# Side-chain chemistry of a minibinder against an NTF2 fold immunity protein

A surface that mixes exposed hydrophobic side chains, charged groups and loop backbone poses an awkward problem: a binder must cover the greasy parts while compensating the polar groups for the water they lose. The site on this NTF2 fold immunity protein domain-containing protein from Bacteroidales was such a surface, made mostly of loops with a few strand residues among them.

Target sequence: METELKETIQNLLLQFMQNMHEWEVMCNDIAKQSKLSFEEQFNKQKELVSKIFLTYCTSRERKYGRPTTISYGNEGSYEYDVNEEKITDIVEEGKNRIAVHTYREVPLRQKKQYIFLYSKGKWLLDSKKRYSVLKQKWLSDSL

Starting minibinder sequence: SEKELKDLAVEIVKEVKEEVEKKGKTRQKVYKAAKKHVKEDGGPFMKDILASEKGLKKIVMAVAKAFEKHPDKPDKMALELQKDLIKLKQ

The two are predicted to dock like this:
């Protein structure tokens, strides 16, 4: 794999993860605003994450998970944390497909794959997989 | 082993969360999904506890409490469940 391509993919994933982390922080702040109804909080949270997906992700419909549904962590349990989730490998799986493997020890030990697809002149994040130790296979996960 | 129980807790939470996102997040549906996935995945690690209806109910209630205590926060759900499974195995 070309060094420039590897760096491009690494940077895209890290930028996505940092934006999602900041979105999780903002979601917690929005949820504390007593003047907003539940619907108003949800719409604001969904608008913010939808912008992240528009920037970094493929445009396909995602029936479950973000940006369609809202799920976020809080302090000590953020789903995305660039300081804790480390890239362990970057694998070309075809001409227009790259899998980025990550590992995270805390708060929960997890292995993930982030699938990037090349489309219309750019690399976009399409999907995430989680490794099930119990089932010894990779399973679908939401972004 | 403690490591295996921690992995079990993560798997149960992820599977229950995925199922209730499709079918609805009511208490009854969380309970039914928890019972299903605990029975499917828990046997090797919790065999003696799962052999009784009382033991099964304890684990299923631990899952349901984790979901109630930490709505939409699966990492916290999993951490809570890990502690409970380790305690039950002792």
């Amino acid at each position: 794999m070309e060094t420039e391509l590897k760096e491009t993919i690494q940077n895209l994933l890290l930028q996505f993860m940092q934006n999602m982390h900041e979105w999780e922080v903002m979601c917690n702040d929005i949820a504390k605003q007593s003047k907003l109804s539940f619907e108003e909080q949800f719409n604001k949270q969904k608008e913010l994450v939808s912008k992240i997906f528009l920037t970094y992700c493929t445009s396909r419909e995602r029936k479950y998970g973000r940006p369609t549904t809202i799920s976020y962590g809080n302090e000590g349990s953020y789903e995305y944390d660039v300081n804790e989730e480390k890239i362990t490998d970057i694998v070309e799986e075809g001409k227009n497909r790259i899998a980025v493997h990550t590992y995270r020890e805390v708060p929960l030990r997890q292995k993930k794959q982030y699938i990037f697809l090349y489309s219309k002149g750019k690399w976009l994040l399409d999907s995430k997989k989680r490794y099930s130790v119990l089932k010894q296979k990779w399973l679908s996960d939401s972004l | 082993s403690e490591k295996e129980l921690k992995d079990l807790a993560v798997e149960i939470v992820k599977e229950v969360k995925e199922e209730v996102e499709k079918k609805g997040k009511t208490r009854q549906k969380v309970y039914k999904a928890a019972k299903k996935h605990v029975k499917e995945d828990g046997g090797p690690f919790m065999k003696d506890i799962l052999a009784s209806e009382k033991g099964l109910k304890k684990i299923v209630m631990a899952v349901a409490k984790a979901f109630e205590k930490h709505p939409d926060k699966p990492d916290k759900m999993a951490l809570e469940l890990q502690k409970d499974l380790i305690k039950l195995k002792q």

All complexes were modeled, and every binding outcome was predicted from them rather than measured. Each step made one edit to the parent, meaning the best design up to that point.

## 1. Asp41Ala

Asp41Ala, in binder helix 2, sharply decreased predicted affinity. The aspartate had rested against target Leu134, whereas the alanine variant could not be placed reliably on the target. Shortening the side chain may have removed useful cover from that leucine.

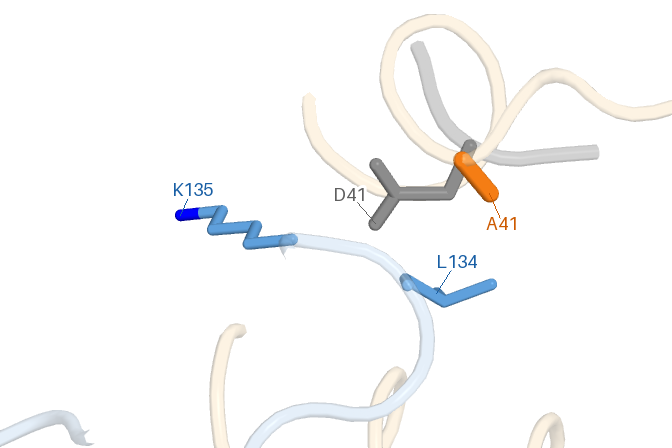
Asp41Ala, with the old side chain in gray, the new one in orange, and target Leu134 and Lys135 in blue. The close-ups each come from a single predicted structure, whose polar contacts are dashed; the description keeps to bonds found in a majority of the models.

## 2. Glu11Leu

In helix 1, Glu11Leu was predicted to be strongly deleterious. The glutamate had formed a salt bridge with target Arg130, hydrogen-bonded to Ser132 and leaned on Leu134. With leucine, no dependable binding mode emerged, probably because a hydrocarbon could replace neither polar interaction.

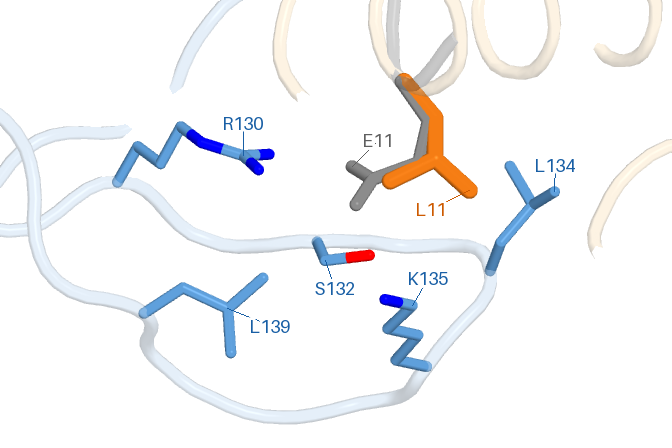
Glu11Leu overlaid on the parent's pose, near target Arg130, Ser132 and Leu134.

## 3. Glu11Thr

Glu11Thr also caused a large decrease in predicted affinity. The glutamate's contacts with target Arg130, Ser132 and Leu134 gave way to an uncertain complex. Threonine can hydrogen-bond but is short and neutral, so polarity alone seemed insufficient.

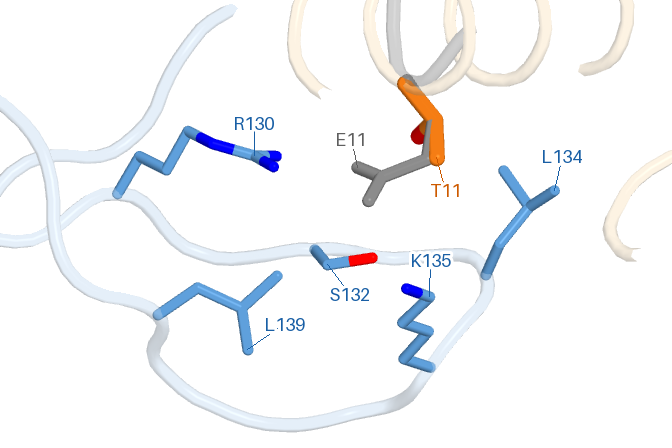
Glu11Thr superposed on the parent's pose, beside target Arg130, Ser132 and Leu134.

## 4. Leu79Phe

With Leu79Phe, in helix 4, predicted affinity decreased steeply. The leucine had no consistent partner on the target, and the variant had no trustworthy placement, so contacts did not explain the result. The larger ring may have disturbed the binder's own packing.

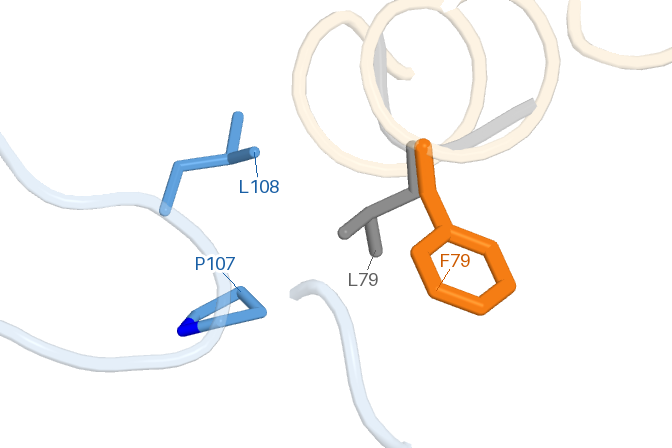
Leu79Phe laid onto the parent's pose, with target Pro107 and Leu108.

## 5. Lys22Ile

The helix 1 edit Lys22Ile was predicted to be highly deleterious. Lysine had lain against target Tyr64, and with isoleucine the binder's position became uncertain. A long, flexible side chain can stretch along an aromatic ring, which a shorter, branched one perhaps could not manage here.

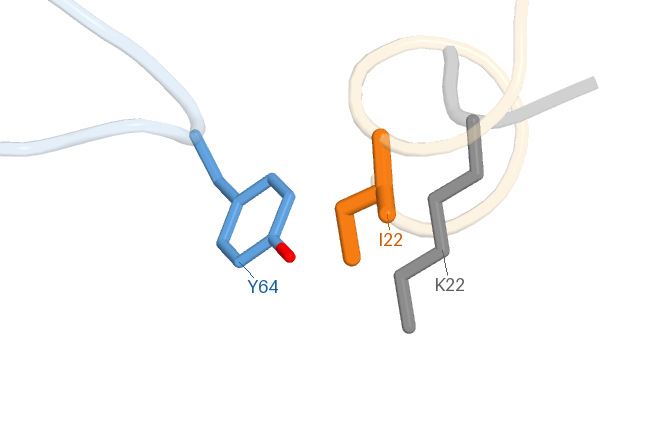
Lys22Ile beside target Tyr64.

## 6. Asp41Lys

Asp41Lys, a charge reversal in helix 2, greatly decreased predicted affinity. Aspartate had contacted target Leu134, but lysine yielded no credible complex. Since alanine had fared badly too, the shared problem may have been the loss of negative charge near target Lys135, although the parent showed no salt bridge between the two.

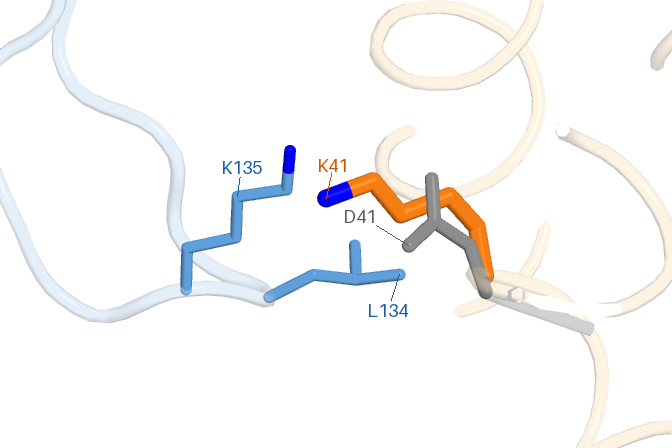
Asp41Lys overlaid on the parent's pose, with target Leu134 and Lys135.

## 7. Leu8Lys

Leu8Lys, in helix 1, was predicted to be severely deleterious. Leucine had only grazed target Leu134, yet the lysine variant lacked a well-defined binding mode. So light a contact hardly explained the loss; the charge may have been poorly tolerated in hydrophobic surroundings.

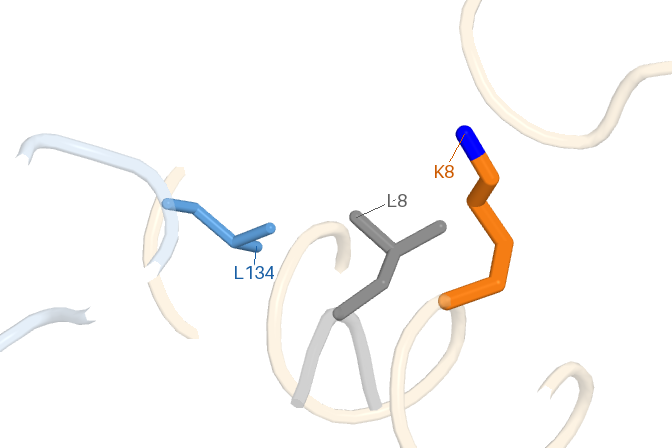
Leu8Lys next to target Leu134.

## 8. Asp72Tyr

Predicted affinity decreased sharply with Asp72Tyr, in the binder loop preceding helix 4. Aspartate had just brushed target Tyr72, and the variant could not be positioned with confidence. An aromatic ring may have crowded the meeting of the two loops.

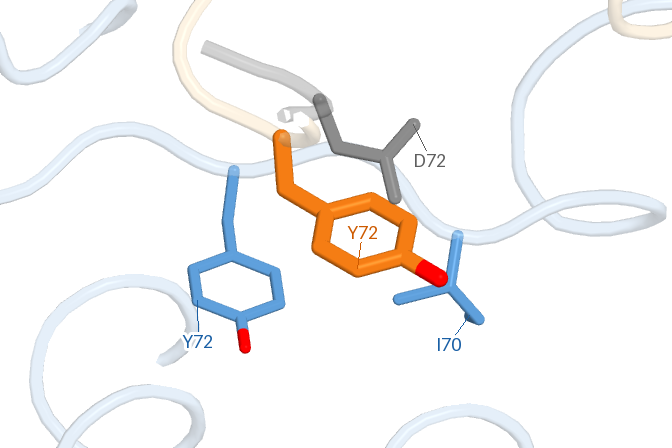
Binder Asp72Tyr with target Ile70 and Tyr72.

## 9. Asp75Ser

Asp75Ser, near the start of helix 4, was predicted to be strongly deleterious. Aspartate had sat against target Leu108, while serine gave no reliable arrangement. It was possibly too short to preserve that contact or reach the polar groups nearby.

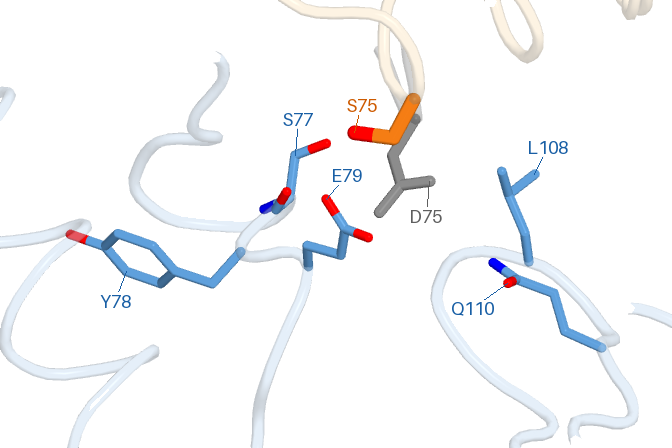
Asp75Ser superposed on the parent's pose, near target Ser77, Glu79 and Leu108.

## 10. Glu11Trp

Glu11Trp, in helix 1, brought a large decrease in predicted affinity, leaving the starting design as the parent. No convincing interface replaced the glutamate's interactions with target Arg130, Ser132 and Leu134. Extra hydrophobic surface was apparently no substitute for the carboxylate.

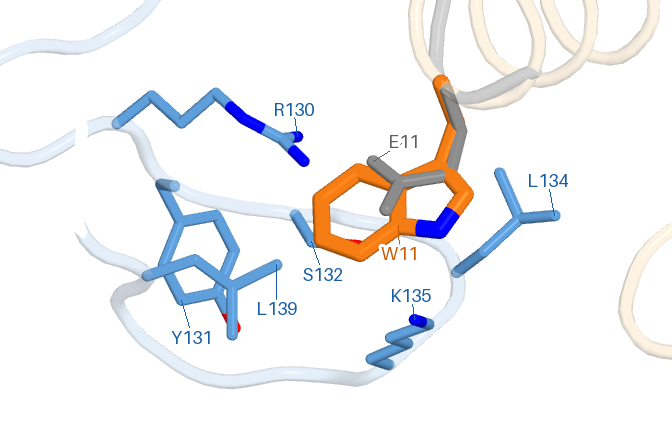
Glu11Trp laid onto the parent's pose, among target Arg130, Ser132, Leu134 and Leu139.

## 11. Asp75Asn

Asp75Asn, in helix 4, brought a large increase in predicted affinity and was carried forward. Asparagine kept the contact with target Leu108, settled against Ser77 and hydrogen-bonded to the backbone of Ser77 and Tyr78. Elsewhere, binder Glu21 met target Tyr64 and gained hydrogen bonds to Thr69 and the Gly65 backbone.

Asparagine is nearly the size of aspartate, but its amide can donate hydrogen bonds to backbone carbonyls, which a carboxylate cannot. Serine had also removed the charge, so the gain probably depended on having a donor with suitable reach.

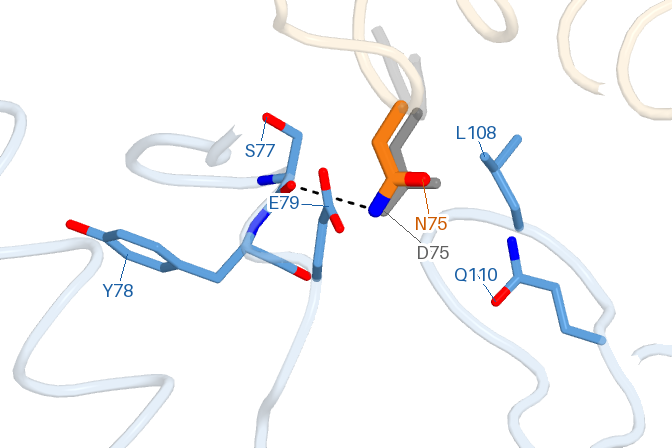
Asp75Asn with target Ser77, Tyr78, Leu108 and Gln110.

## 12. Lys73Asn

The loop edit Lys73Asn was predicted to be deleterious and was not kept. Lysine had lain along target Tyr72 and Asn74; asparagine instead touched Gly73 and hydrogen-bonded to Ser77. The backbone of binder Asp72 gained a hydrogen bond to target Ser71, but binder Glu21 lost its hold on target Tyr64, Gly65 and Thr69. The new bonds apparently fell short of repaying those losses.

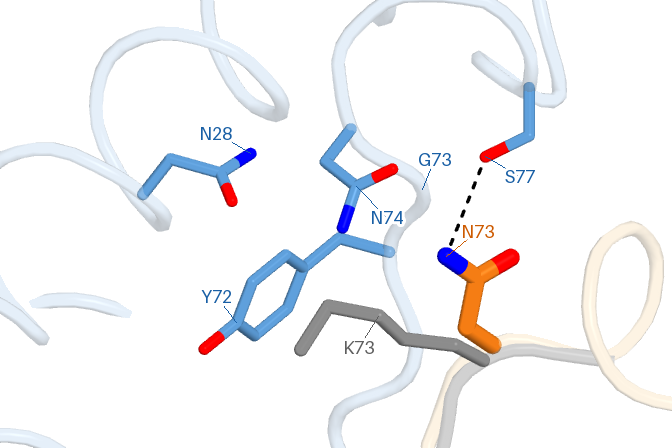
Lys73Asn beside target Tyr72, Gly73, Asn74 and Ser77.

## 13. Lys6Glu

Lys6Glu, early in helix 1, was predicted to be beneficial and joined Asp75Asn in the parent. Lysine had made no lasting contact with the target. Glutamate nestled against target Leu108 and Arg109, forming a salt bridge with the arginine's side chain and a hydrogen bond to its backbone. Offering an acid to that basic residue was the likely source of the gain.

The backbones of binder Lys3 and Asp72 also gained hydrogen bonds to target Arg109 and Ser71, respectively, and binder Glu11 came against target Lys135. Binder Glu21 lost its contacts here too, so they were not indispensable.

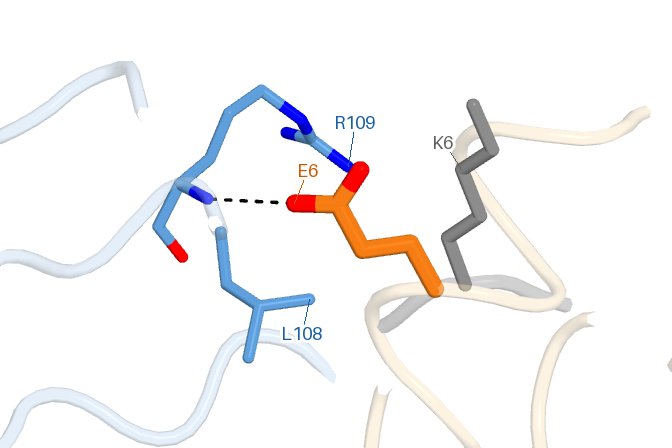
Lys6Glu with target Leu108 and Arg109.

## 14. Asp72Phe

Asp72Phe, in the binder loop, decreased predicted affinity drastically. In this parent, aspartate fitted against target Ser71, and its backbone hydrogen-bonded to Ser71 and to the main chain of target Tyr72. Phenylalanine left the complex ill-defined. As with tyrosine, a bulky ring probably obstructed the close approach of the loops.

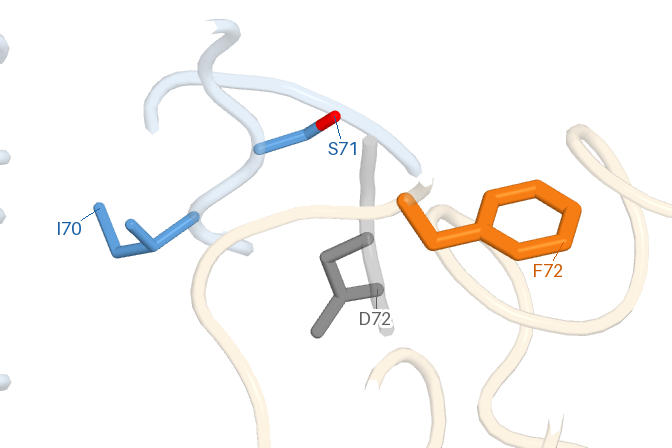
Asp72Phe overlaid on the parent's pose, near target Ile70 and Ser71.

## 15. Lys73Asn

Made on the parent carrying Glu6, Lys73Asn was predicted to be neutral and was not adopted. The loop residue traded contacts with target Tyr72, Gly73 and Asn74 for a hydrogen bond to Ser77. This parent had already lost the binder's Glu21 contacts, which might explain why the same edit cost less than in step 12.

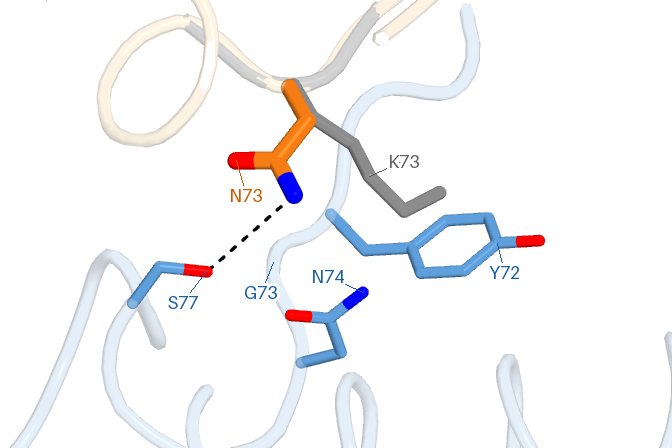
Lys73Asn among target Tyr72, Gly73, Asn74 and Ser77.

## 16. Phe45Tyr

Phe45Tyr, in helix 2, left predicted affinity essentially unchanged, and phenylalanine stayed. Either ring rested on target Leu134. The added hydroxyl found no new target partner, suggesting that the shared ring did the work.

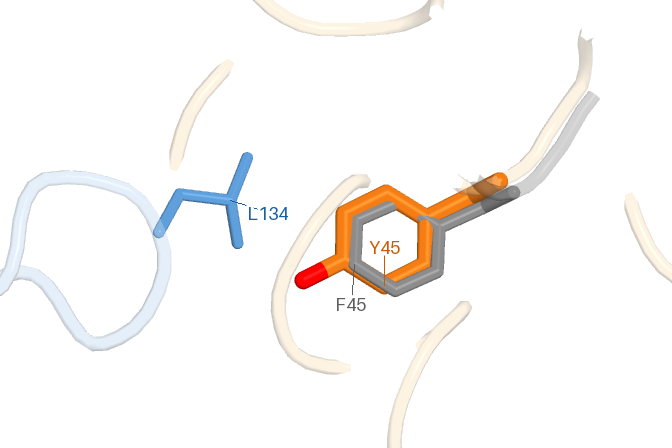
Phe45Tyr next to target Leu134.

## 17. Glu11Trp

On the current parent, Glu11Trp in helix 1 was again predicted to be strongly deleterious. This time the indole could be placed, against target Ser132, Leu134, Lys135 and Leu139, but the glutamate's salt bridges to Arg130 and Lys135 and its hydrogen bond to Ser132 were gone.

The surroundings rearranged too. Binder Leu8 left target Leu134, and target Lys135 switched its salt bridge from binder Glu15 to Asp41. Binder Glu18 paired with target Arg130 but came near the like charge of target Asp141. Broader packing and substitute ion pairs seemed unable to replace the original polar network.

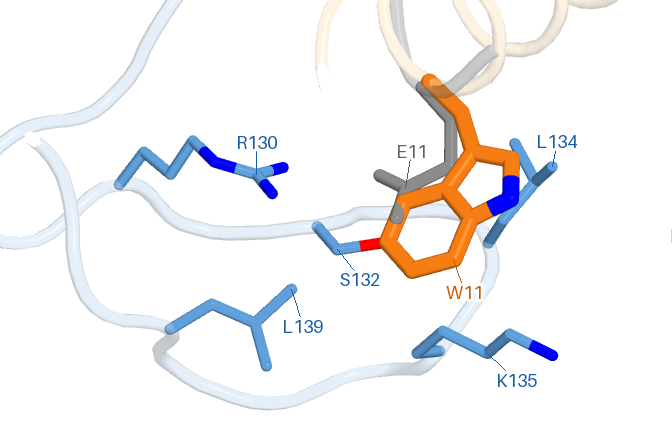
Glu11Trp with target Arg130, Ser132, Leu134, Lys135 and Leu139.

## 18. Asp72Asn

The loop edit Asp72Asn was predicted to be neutral, so the parent stood. The main-chain hydrogen bond with target Tyr72 survived, while the interactions with target Ser71 disappeared and binder Asn75 drew away from target Pro107. Set beside the aromatic variants, this suggested that compact size mattered more here than charge.

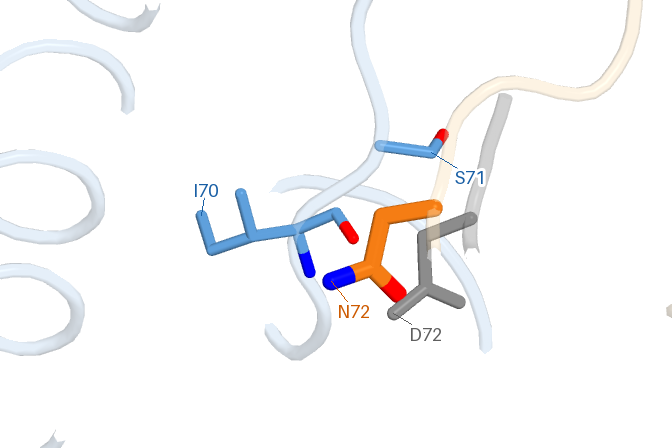
Asp72Asn beside target Ile70 and Ser71.

## 19. Glu11Asp

Glu11Asp, in helix 1, decreased predicted affinity and was not retained. Aspartate preserved the salt bridge to target Arg130, the hydrogen bond to Ser132 and the contact with Leu134. It even added a bond to the Leu134 backbone, while binder Val10 reached target Gln110, but it no longer engaged target Lys135. Keeping the charge probably made this loss milder than the others at position 11, with glutamate's extra methylene needed to span both basic residues.

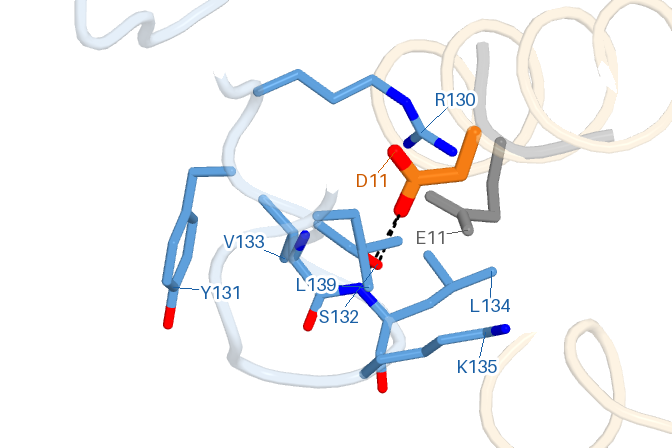
Glu11Asp among target Arg130, Ser132, Leu134 and Lys135.

## The best design and what the target wants

The best design of the series carried Lys6Glu and Asp75Asn, and its predicted affinity was far higher than that of the start.

Final sequence: SEKELEDLAVEIVKEVKEEVEKKGKTRQKVYKAAKKHVKEDGGPFMKDILASEKGLKKIVMAVAKAFEKHPDKPNKMALELQKDLIKLKQ

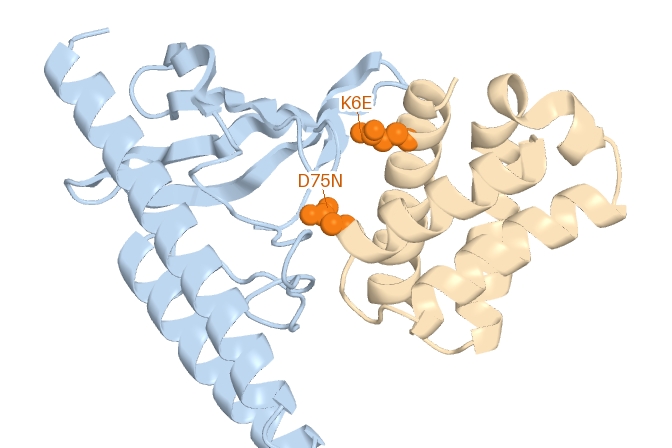
The whole final complex, with the target in pale blue, the binder in pale orange, and the Lys6Glu and Asp75Asn side chains as orange spheres.

The predictions favored acidic side chains on helix 1, facing the target's basic residues. Binder position 11 called for glutamate, which joined target Arg130, Ser132 and Lys135, and a glutamate at position 6 suited target Arg109. Binder Asp7 and Glu15 added salt bridges to these basic patches, and binder Lys14 paired with target Asp141, although none of the three was varied.

At binder position 75, they favored asparagine, a neutral amide able to reach the target backbone around Ser77. Position 72 took a compact aspartate or asparagine, and lysine at 73 did at least as well as asparagine. Around these polar contacts, binder Val10 and Leu79 covered target Leu108, while binder Leu8, Asp41 and either phenylalanine or tyrosine at 45 covered target Leu134.

The predictions argued against shortening or neutralizing binder Glu11, against aromatic rings at 72 or phenylalanine at 79, and against lysine at 8, isoleucine at 22, serine at 75, or alanine or lysine at 41. Overall, they favored polar groups matched to the target in charge, reach and hydrogen-bonding role over added hydrophobic bulk.